# Side-chain preferences at an antibody interface with a phage head-tail adaptor

An aspartate on one strand of the target, a phage head-tail adaptor from Actinomycetes, meets two arginines and a tyrosine of the starting antibody Fv. All structures and binding effects described here are model predictions, and experiments might show otherwise.

Target sequence: MRGRAGIGRYLNRQLEVWRPTQVPDGAGGQSTTLVKQALPVRAKVDQPSPTERMVAAQAGSRHSHDVFLLPRADVRRGDELRGTDDLGHDQVFRVQSVVQPSTPVYSKALVELIQSEGEPDG

Starting Fv: VH: QVQLVQSGAEVKKPGASVKVSCKASGYRFTIYDYHWVRQAPGQGLEWMGRISPENGGTKYAPRLQDRVTMTRDTSTSTVYMELSSLRSEDTAVYYCARMRLLSGSLAYWGQGTTVTVSS VL: DVVMTQSPLSLPVTLGQPASISCKSSQSLLNQYGANSLNWFQQRPGQSPRRLIYEASKRASGVPDRFSGSGSGTDFTLKISRVEAEDVGVYYCMQNVDGRVTFGQGTRLEIK

This is the structural model for those sequences.
Amino acid sequence: MRGRAGIGRYLNRQLEVWRPTQVPDGAGGQSTTLVKQALPVRAKVDQPSPTERMVAAQAGSRHSHDVFLLPRADVRRGDELRGTDDLGHDQVFRVQSVVQPSTPVYSKALVELIQSEGEPDG
Amino acid sequence: QVQLVQSGAEVKKPGASVKVSCKASGYRFTIYDYHWVRQAPGQGLEWMGRISPENGGTKYAPRLQDRVTMTRDTSTSTVYMELSSLRSEDTAVYYCARMRLLSGSLAYWGQGTTVTVSS
Amino acid sequence: DVVMTQSPLSLPVTLGQPASISCKSSQSLLNQYGANSLNWFQQRPGQSPRRLIYEASKRASGVPDRFSGSGSGTDFTLKISRVEAEDVGVYYCMQNVDGRVTFGQGTRLEIK
């Protein structure tokens, strides 16, 4: 069941999940830092359709990619998803929202690519 | 371009401390771990520890944990390694290196900093 | 700690001939992502280490295709199909399966 008959067999990447977390700043206050979650998530990273990109651009949204996940993946607005593409380029995505279809066969994170770094061997 | 530029060579006496800097440029500093590796003359590579600039978290080689401190300054994209109670066997070239995401690979190395400990 | 053992430690090779370096780990290097966290580095005299191979078998950019890596789990090999004069140096394997790095002792490659 874990992806043999569902979306799991199409999830061909792994991404680390880094979550905004309030921590003491050493001066009596709080600051936000990203904390790596225990397990990476399996993902499929797609470009949005041309229509989705046009709608995002007109709305001022920085939605640049769709990230498909298992239906119960623990990915939240504000998370960073960090990993490499098929060519080994380092990529960092910021999660803007997470949606599911009415039949929960996957989760989809709408993300912004905020960093991409060169060669897989660099 | 990814660059790691280290501070210059140092000559120290036994019992002193040395602090070597490594300035990162060309990318988002905080998403990568930075490792320190040293090499005594004619010897192999010895891992000293690493720092995660996001939260300042460190992990040190057990042999050195009582004498090594690693810190970072996110505003200048710089990591530091400080080694105290120096001995002649600490004479080495000290390298900083950056880990790639996921692969566990030290892909980028600084130029090295020679530290000489002599009486 | 994961112990990395290289053999041989000294490797004299005739120009144009193949070379092979073994690296064995005291425990599996398969990480949580399903990849072998094993790297090969070359250090030429007077230079910083240069990454040759990552994830056991993937060649770094700019590394000639005469270098290849193989193996999985605990037993890994670096091969040079035809040794050239510029290949003189010390070769290190390295693991980082759990955030602690350890290096092999190094293999000195020399032209005989």

Binder residues are marked VH or VL, and residues without a chain label belong to the target. Numbering runs sequentially along each chain and follows no antibody scheme. Each variant is built on, and compared with, the best design so far, called the working design.

## 1. VH Arg28Thr/Glu54Asn

VH Arg28, in CDR-H1, forms a salt bridge with Glu80 but lies near the like charges of Arg82 and Arg94. VH Glu54, in CDR-H2, pairs with Arg82 and rests against Leu34. With both swapped, predicted affinity decreases. The complex cannot be modelled reliably, though removing two salt bridges is a plausible cause.

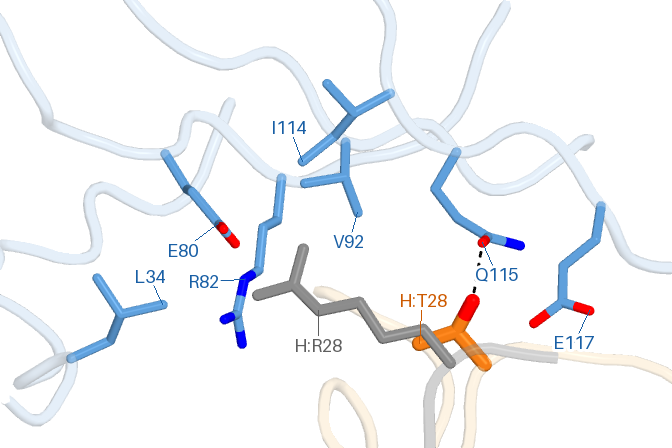
VH Arg28Thr near Glu80 and Arg82, with the old side chain gray, the new one orange and target residues blue. Throughout, dashed lines are the polar contacts of just the one model drawn; only those that persist from model to model count as bonds in the text.

## 2. VH Ile31Gln/Glu54Ile

Both original residues contact Arg82, VH Ile31 through packing and VH Glu54 through charge. This variant is predicted to bind far less favorably than the working design. Its placement is uncertain, and neither swap can be blamed alone.

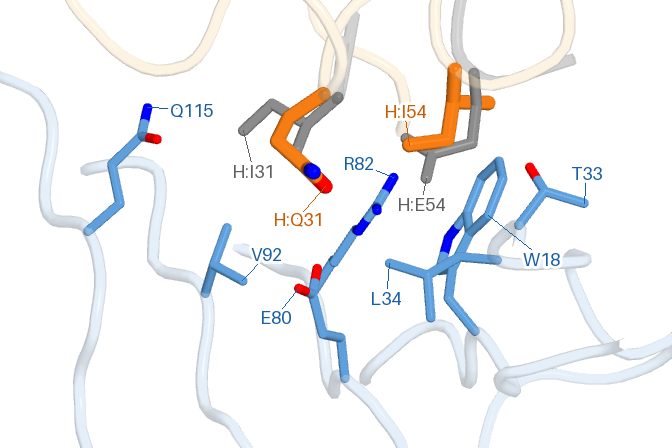
VH Ile31Gln/Glu54Ile laid onto the earlier pose, near Leu34, Arg82 and Val92.

## 3. VH Arg28His/VL Ser61Arg

These swaps replace the partner of Glu80 and a CDR-L2 serine lying against Asp121. Against the working design, predicted binding is much weaker. No dependable pose emerges to explain why.

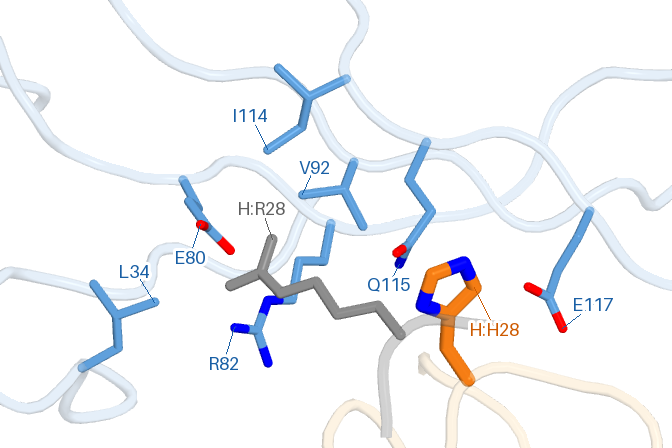
VH Arg28His near Glu80, Arg82 and Ile114.

## 4. VH Ile31Val/Glu54Gln

The two neighbors of Arg82 change again, one losing a methyl group and the other its charge. Predicted affinity roughly matches that of the working design, which is retained. VH Val31 touches Arg82 and Val92, while VH Gln54 hydrogen-bonds to Arg82 and leans on Trp18. The swaps may be individually neutral or may offset each other.

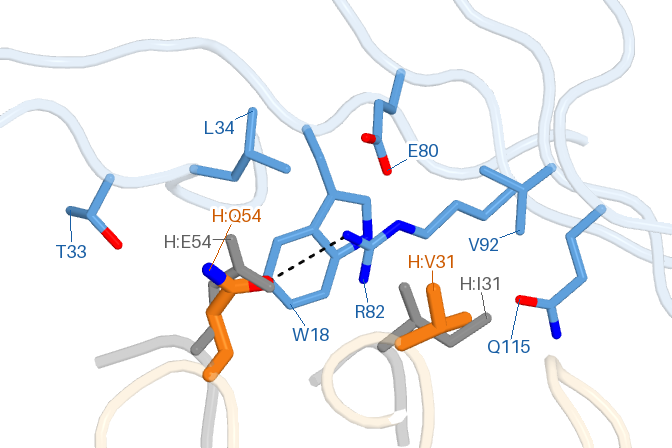
VH Ile31Val/Glu54Gln with Trp18, Arg82 and Val92.

## 5. VH Ile31Val

VH Ile31, resting on Arg82, is now shortened alone. The variant is predicted to bind more favorably and becomes the working design. Valine packs against both Arg82 and Val92, and its backbone hydrogen-bonds to Arg82. VH Leu101 also reaches Arg82, although the VH Glu54 salt bridge and the VL Ser61 contact disappear.

The smaller side chain probably lets CDR-H1 settle closer to the strands. By comparison, VH Glu54Gln appears to cancel this benefit in variant 4.

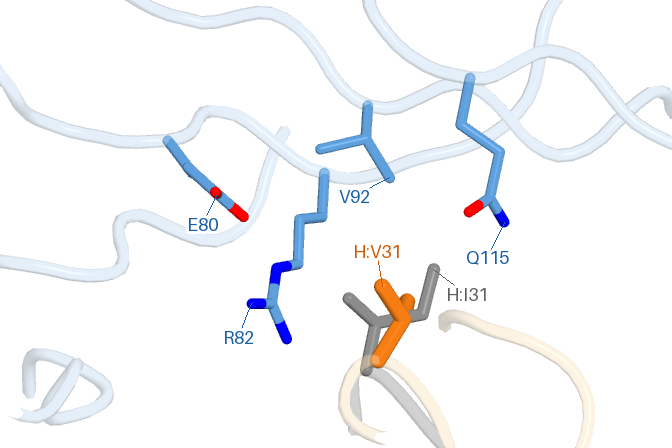
VH Ile31Val beside Arg82 and Val92.

## 6. VH Tyr27Asp

VH Tyr27 only grazes Gln115 and Glu117. With aspartate there, computed binding is weaker than the working design's. The new carboxylate sits near Glu117, VH Tyr32 loses its hydrogen bond to that residue, and VH Arg98 loses its salt bridge with Asp90. Charge repulsion likely disturbs the neighboring polar network.

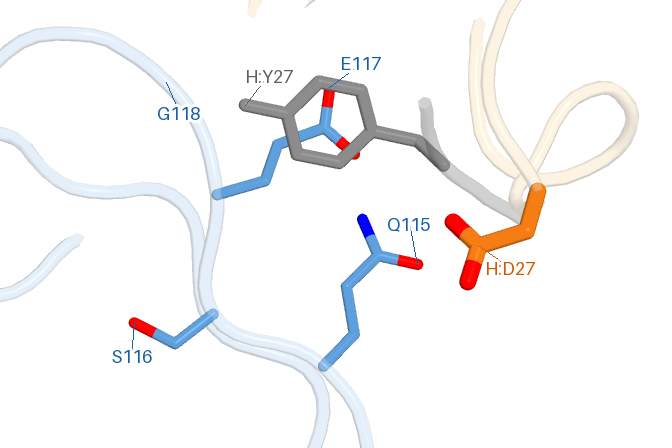
VH Tyr27Asp near Gln115 and Glu117.

## 7. VH Val31Leu

Leucine replaces the valine seated against Arg82 and Val92. Predicted affinity falls, and no trustworthy pose results. Since isoleucine also trails valine, the space here seems to suit a compact side chain.

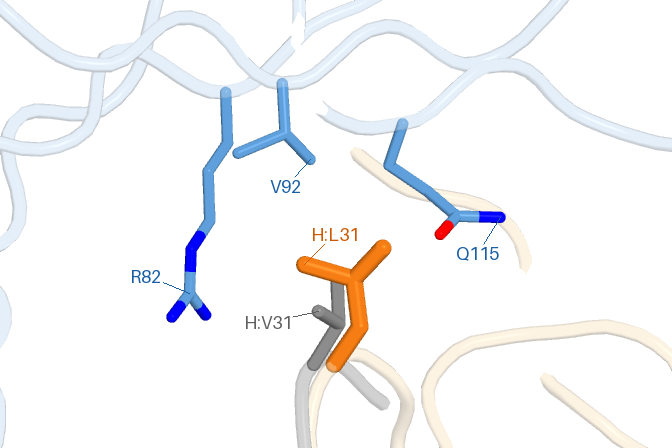
VH Val31Leu with Arg82, Val92 and Gln115.

## 8. VH Leu101His/VL Arg59His

VH Leu101, in CDR-H3, lies across Arg82, Gly83 and Asp90, whereas VL Arg59 makes no lasting target contact. In simulations, the variant is predicted to bind far less favorably. Its geometry is unresolved. A polar ring may fit the leucine's place poorly, but the swaps are not tested separately.

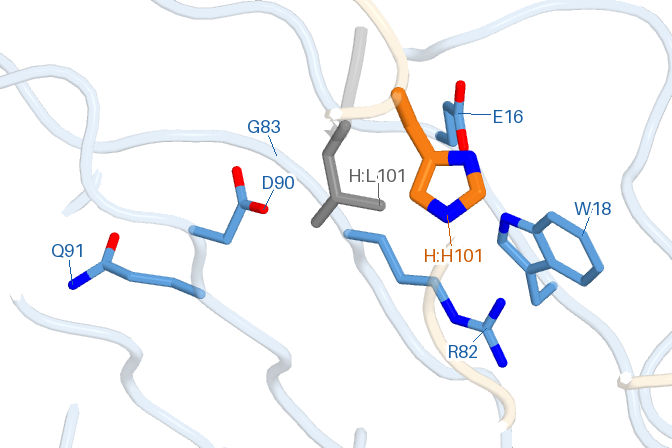
VH Leu101His near Arg82, Gly83 and Asp90.

## 9. VH Arg28Ile/Tyr34Ile

VH Arg28 still pairs with Glu80 close to two target arginines, and its backbone bonds to Gln115. VH Tyr34 has no steady partner on the target. Predicted binding is stronger, and both swaps enter the working design.

VH Ile28 nestles against Ile114 and Gln115, while VH Ile34 remains unengaged. VH Arg100 gains packing with Asp90, a hydrogen bond to the Glu117 backbone and a salt bridge with Glu119. Trading mixed electrostatics for nonpolar packing may explain the gain, although VH Ile34 could contribute indirectly.

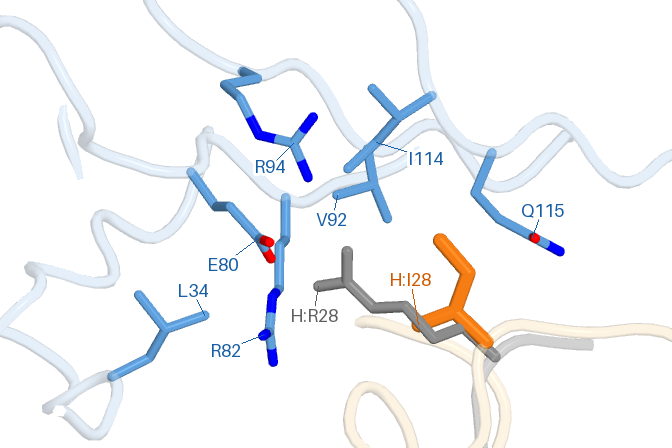
VH Arg28Ile among Glu80, Arg82, Arg94, Ile114 and Gln115.

## 10. VH Leu101Asn/VL Tyr54Asn

VH Leu101 now adds a backbone hydrogen bond with Asp90 to its packing, and the framework residue VL Tyr54 touches and hydrogen-bonds to Glu119. With asparagine at both, predicted affinity drops sharply. No pose is reliable, but the result fits a preference for nonpolar character at VH position 101 without isolating it.

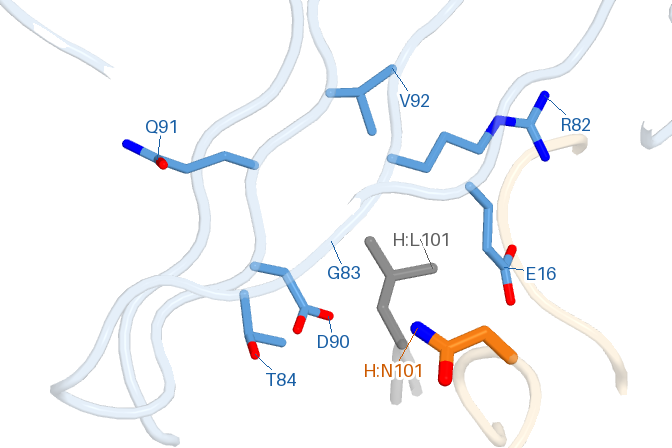
VH Leu101Asn laid onto the earlier pose, near Arg82, Gly83 and Asp90.

## 11. VH Ala107Trp

VH Ala107, in CDR-H3, touches Pro120 in a target loop. The tryptophan variant is predicted to bind more favorably than the working design and is carried forward. The contacts do not explain this: tryptophan makes no steady target contact, and VH Arg100 loses the interactions gained in variant 9.

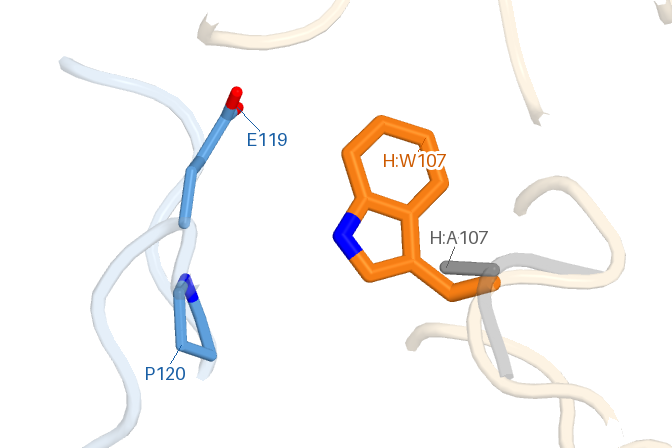
VH Ala107Trp near Glu119 and Pro120.

## 12. VH Glu54Asn/Trp107Ala

VH Glu54 now hydrogen-bonds to Thr33 and the Leu34 backbone while packing against Leu34. It is shortened and neutralized, and the unengaged VH Trp107 reverts to alanine. Against the working design, computed binding is weaker.

Asparagine keeps the hydrogen bonds but loses the packing. New contacts of VH Val2 and VH Tyr108 with Glu117, and of VH Arg100 with Asp90, evidently do not compensate. Given variant 11, the reversion could itself account for the decline.

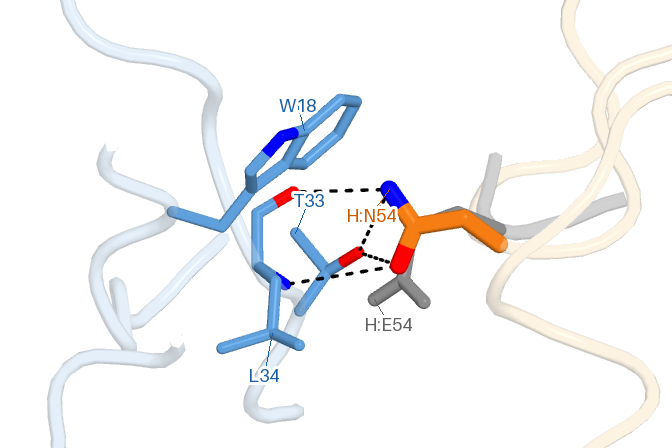
VH Glu54Asn with Trp18, Thr33 and Leu34.

## 13. VH Leu102Tyr/VL Tyr33Gln

VH Leu102 covers Glu16 and Gly83, while VL Tyr33, in CDR-L1, lies against Gln14 and Pro40 and hydrogen-bonds to Glu16. Predicted affinity decreases greatly.

VH Tyr102 keeps the packing, reaches Thr84 and bonds to Glu16, but VL Gln33 disengages. The VH Val31 backbone bond, the VH Arg98 bridge to Asp90 and the VH Leu101 contact with Arg82 also vanish. The missing VL ring, the added CDR-H3 bulk or both may shift the binder.

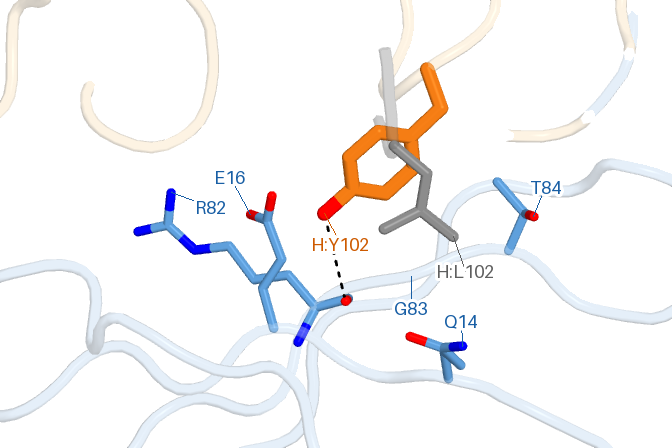
VH Leu102Tyr with Glu16, Gly83 and Thr84.

## 14. VH Ile28Thr/Leu102Pro

These swaps replace the isoleucine on Ile114 and Gln115 and the leucine on Glu16 and Gly83. The variant is expected to bind far less favorably and cannot be placed with confidence. Threonine offers less nonpolar surface and proline restricts the backbone, so either could be responsible.

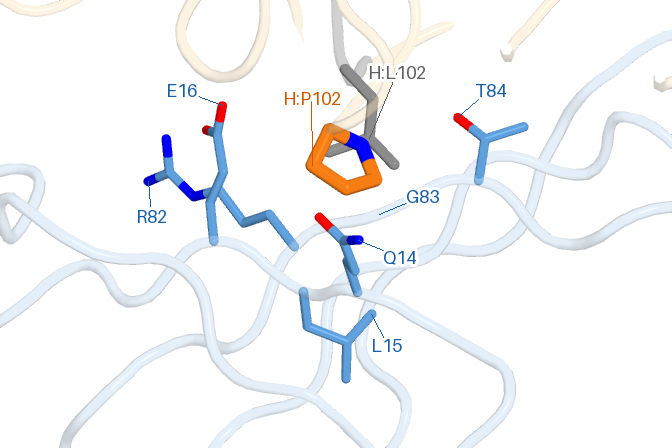
VH Leu102Pro near Glu16 and Gly83.

## 15. VH Arg98Lys

VH Arg98 bridges Asp90 and Glu117. With lysine, predicted binding is weaker than the working design's. Lysine pairs only with Glu117, and VH Arg100 also loses its salt bridge to Asp90. Arginine's broad guanidinium group probably spans the two carboxylates in a way that a single amine cannot.

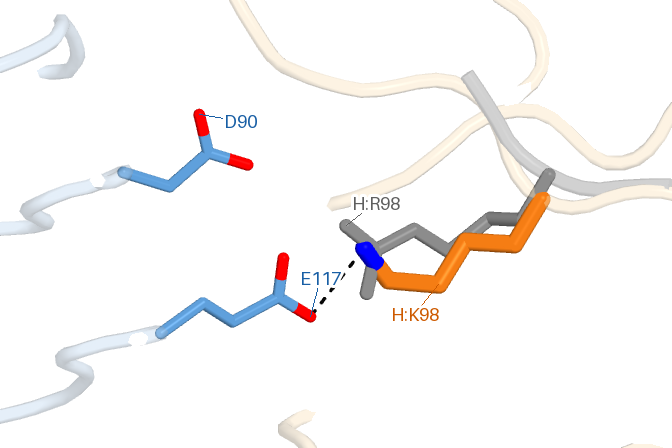
VH Arg98Lys with Asp90 and Glu117.

## 16. VH Ile28His/VL Gln32Asn

VH Ile28 rests on Ile114 and Gln115, and VL Gln32 brushes Gln14 and Pro40. Predicted affinity falls steeply. Histidine retains the backbone bond to Gln115 but loses the packing, VL Asn32 skims Ala38 and Pro40, and VH Trp107 reaches Pro120. Lost packing at VH position 28 is the likelier cause, though it is not isolated.

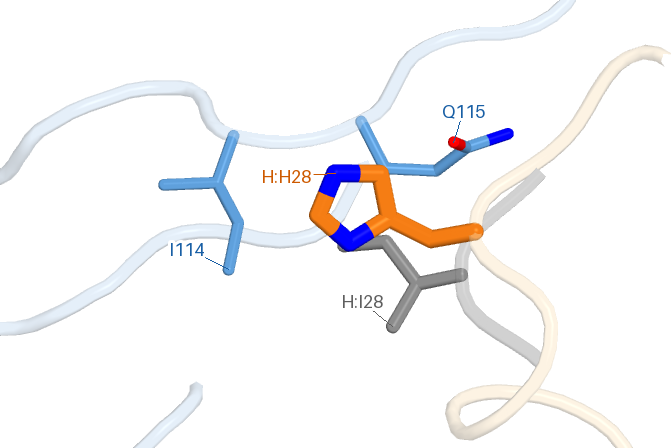
VH Ile28His beside Ile114 and Gln115.

## The final design and what the predictions favor

The best design is variant 11, which carries VH Arg28Ile/Ile31Val/Tyr34Ile/Ala107Trp. It is predicted to bind far better than the starting Fv, with a confidently modelled interface.

Final Fv: VH: QVQLVQSGAEVKKPGASVKVSCKASGYIFTVYDIHWVRQAPGQGLEWMGRISPENGGTKYAPRLQDRVTMTRDTSTSTVYMELSSLRSEDTAVYYCARMRLLSGSLWYWGQGTTVTVSS VL: DVVMTQSPLSLPVTLGQPASISCKSSQSLLNQYGANSLNWFQQRPGQSPRRLIYEASKRASGVPDRFSGSGSGTDFTLKISRVEAEDVGVYYCMQNVDGRVTFGQGTRLEIK

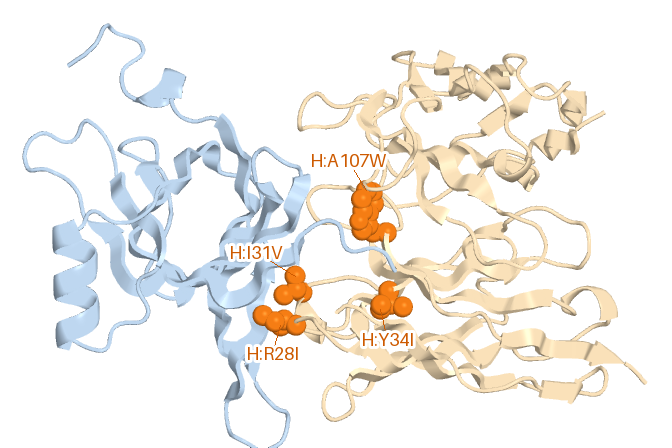
The final complex, with the target pale blue, the binder pale orange and side chains that differ from the start as orange spheres.

The predictions favor a charged center flanked by aliphatic packing. VH Arg98 and VH Arg100 pair with Asp90, VH Tyr32 hydrogen-bonds to it, and VH Arg98 also reaches Glu117. Around them, the preferred designs place a compact valine at VH 31 against Arg82 and Val92, isoleucine at VH 28 against Ile114, and leucines at VH 101 and 102 around Gly83. VH Glu54 holds the edge at Thr33 and Leu34, and VL Tyr33 the edge at Gln14, Glu16 and Pro40. Tryptophan is favored at VH 107 for reasons the contacts leave open.

Single swaps argue against lysine at VH 98, aspartate at VH 27 near Glu117, and larger aliphatic residues at VH 31. With less certainty, since the evidence comes from paired swaps, the predictions also disfavor polar residues at VH 28 and 101 and the replacement of VH Glu54, VH Leu102 or VL Tyr33.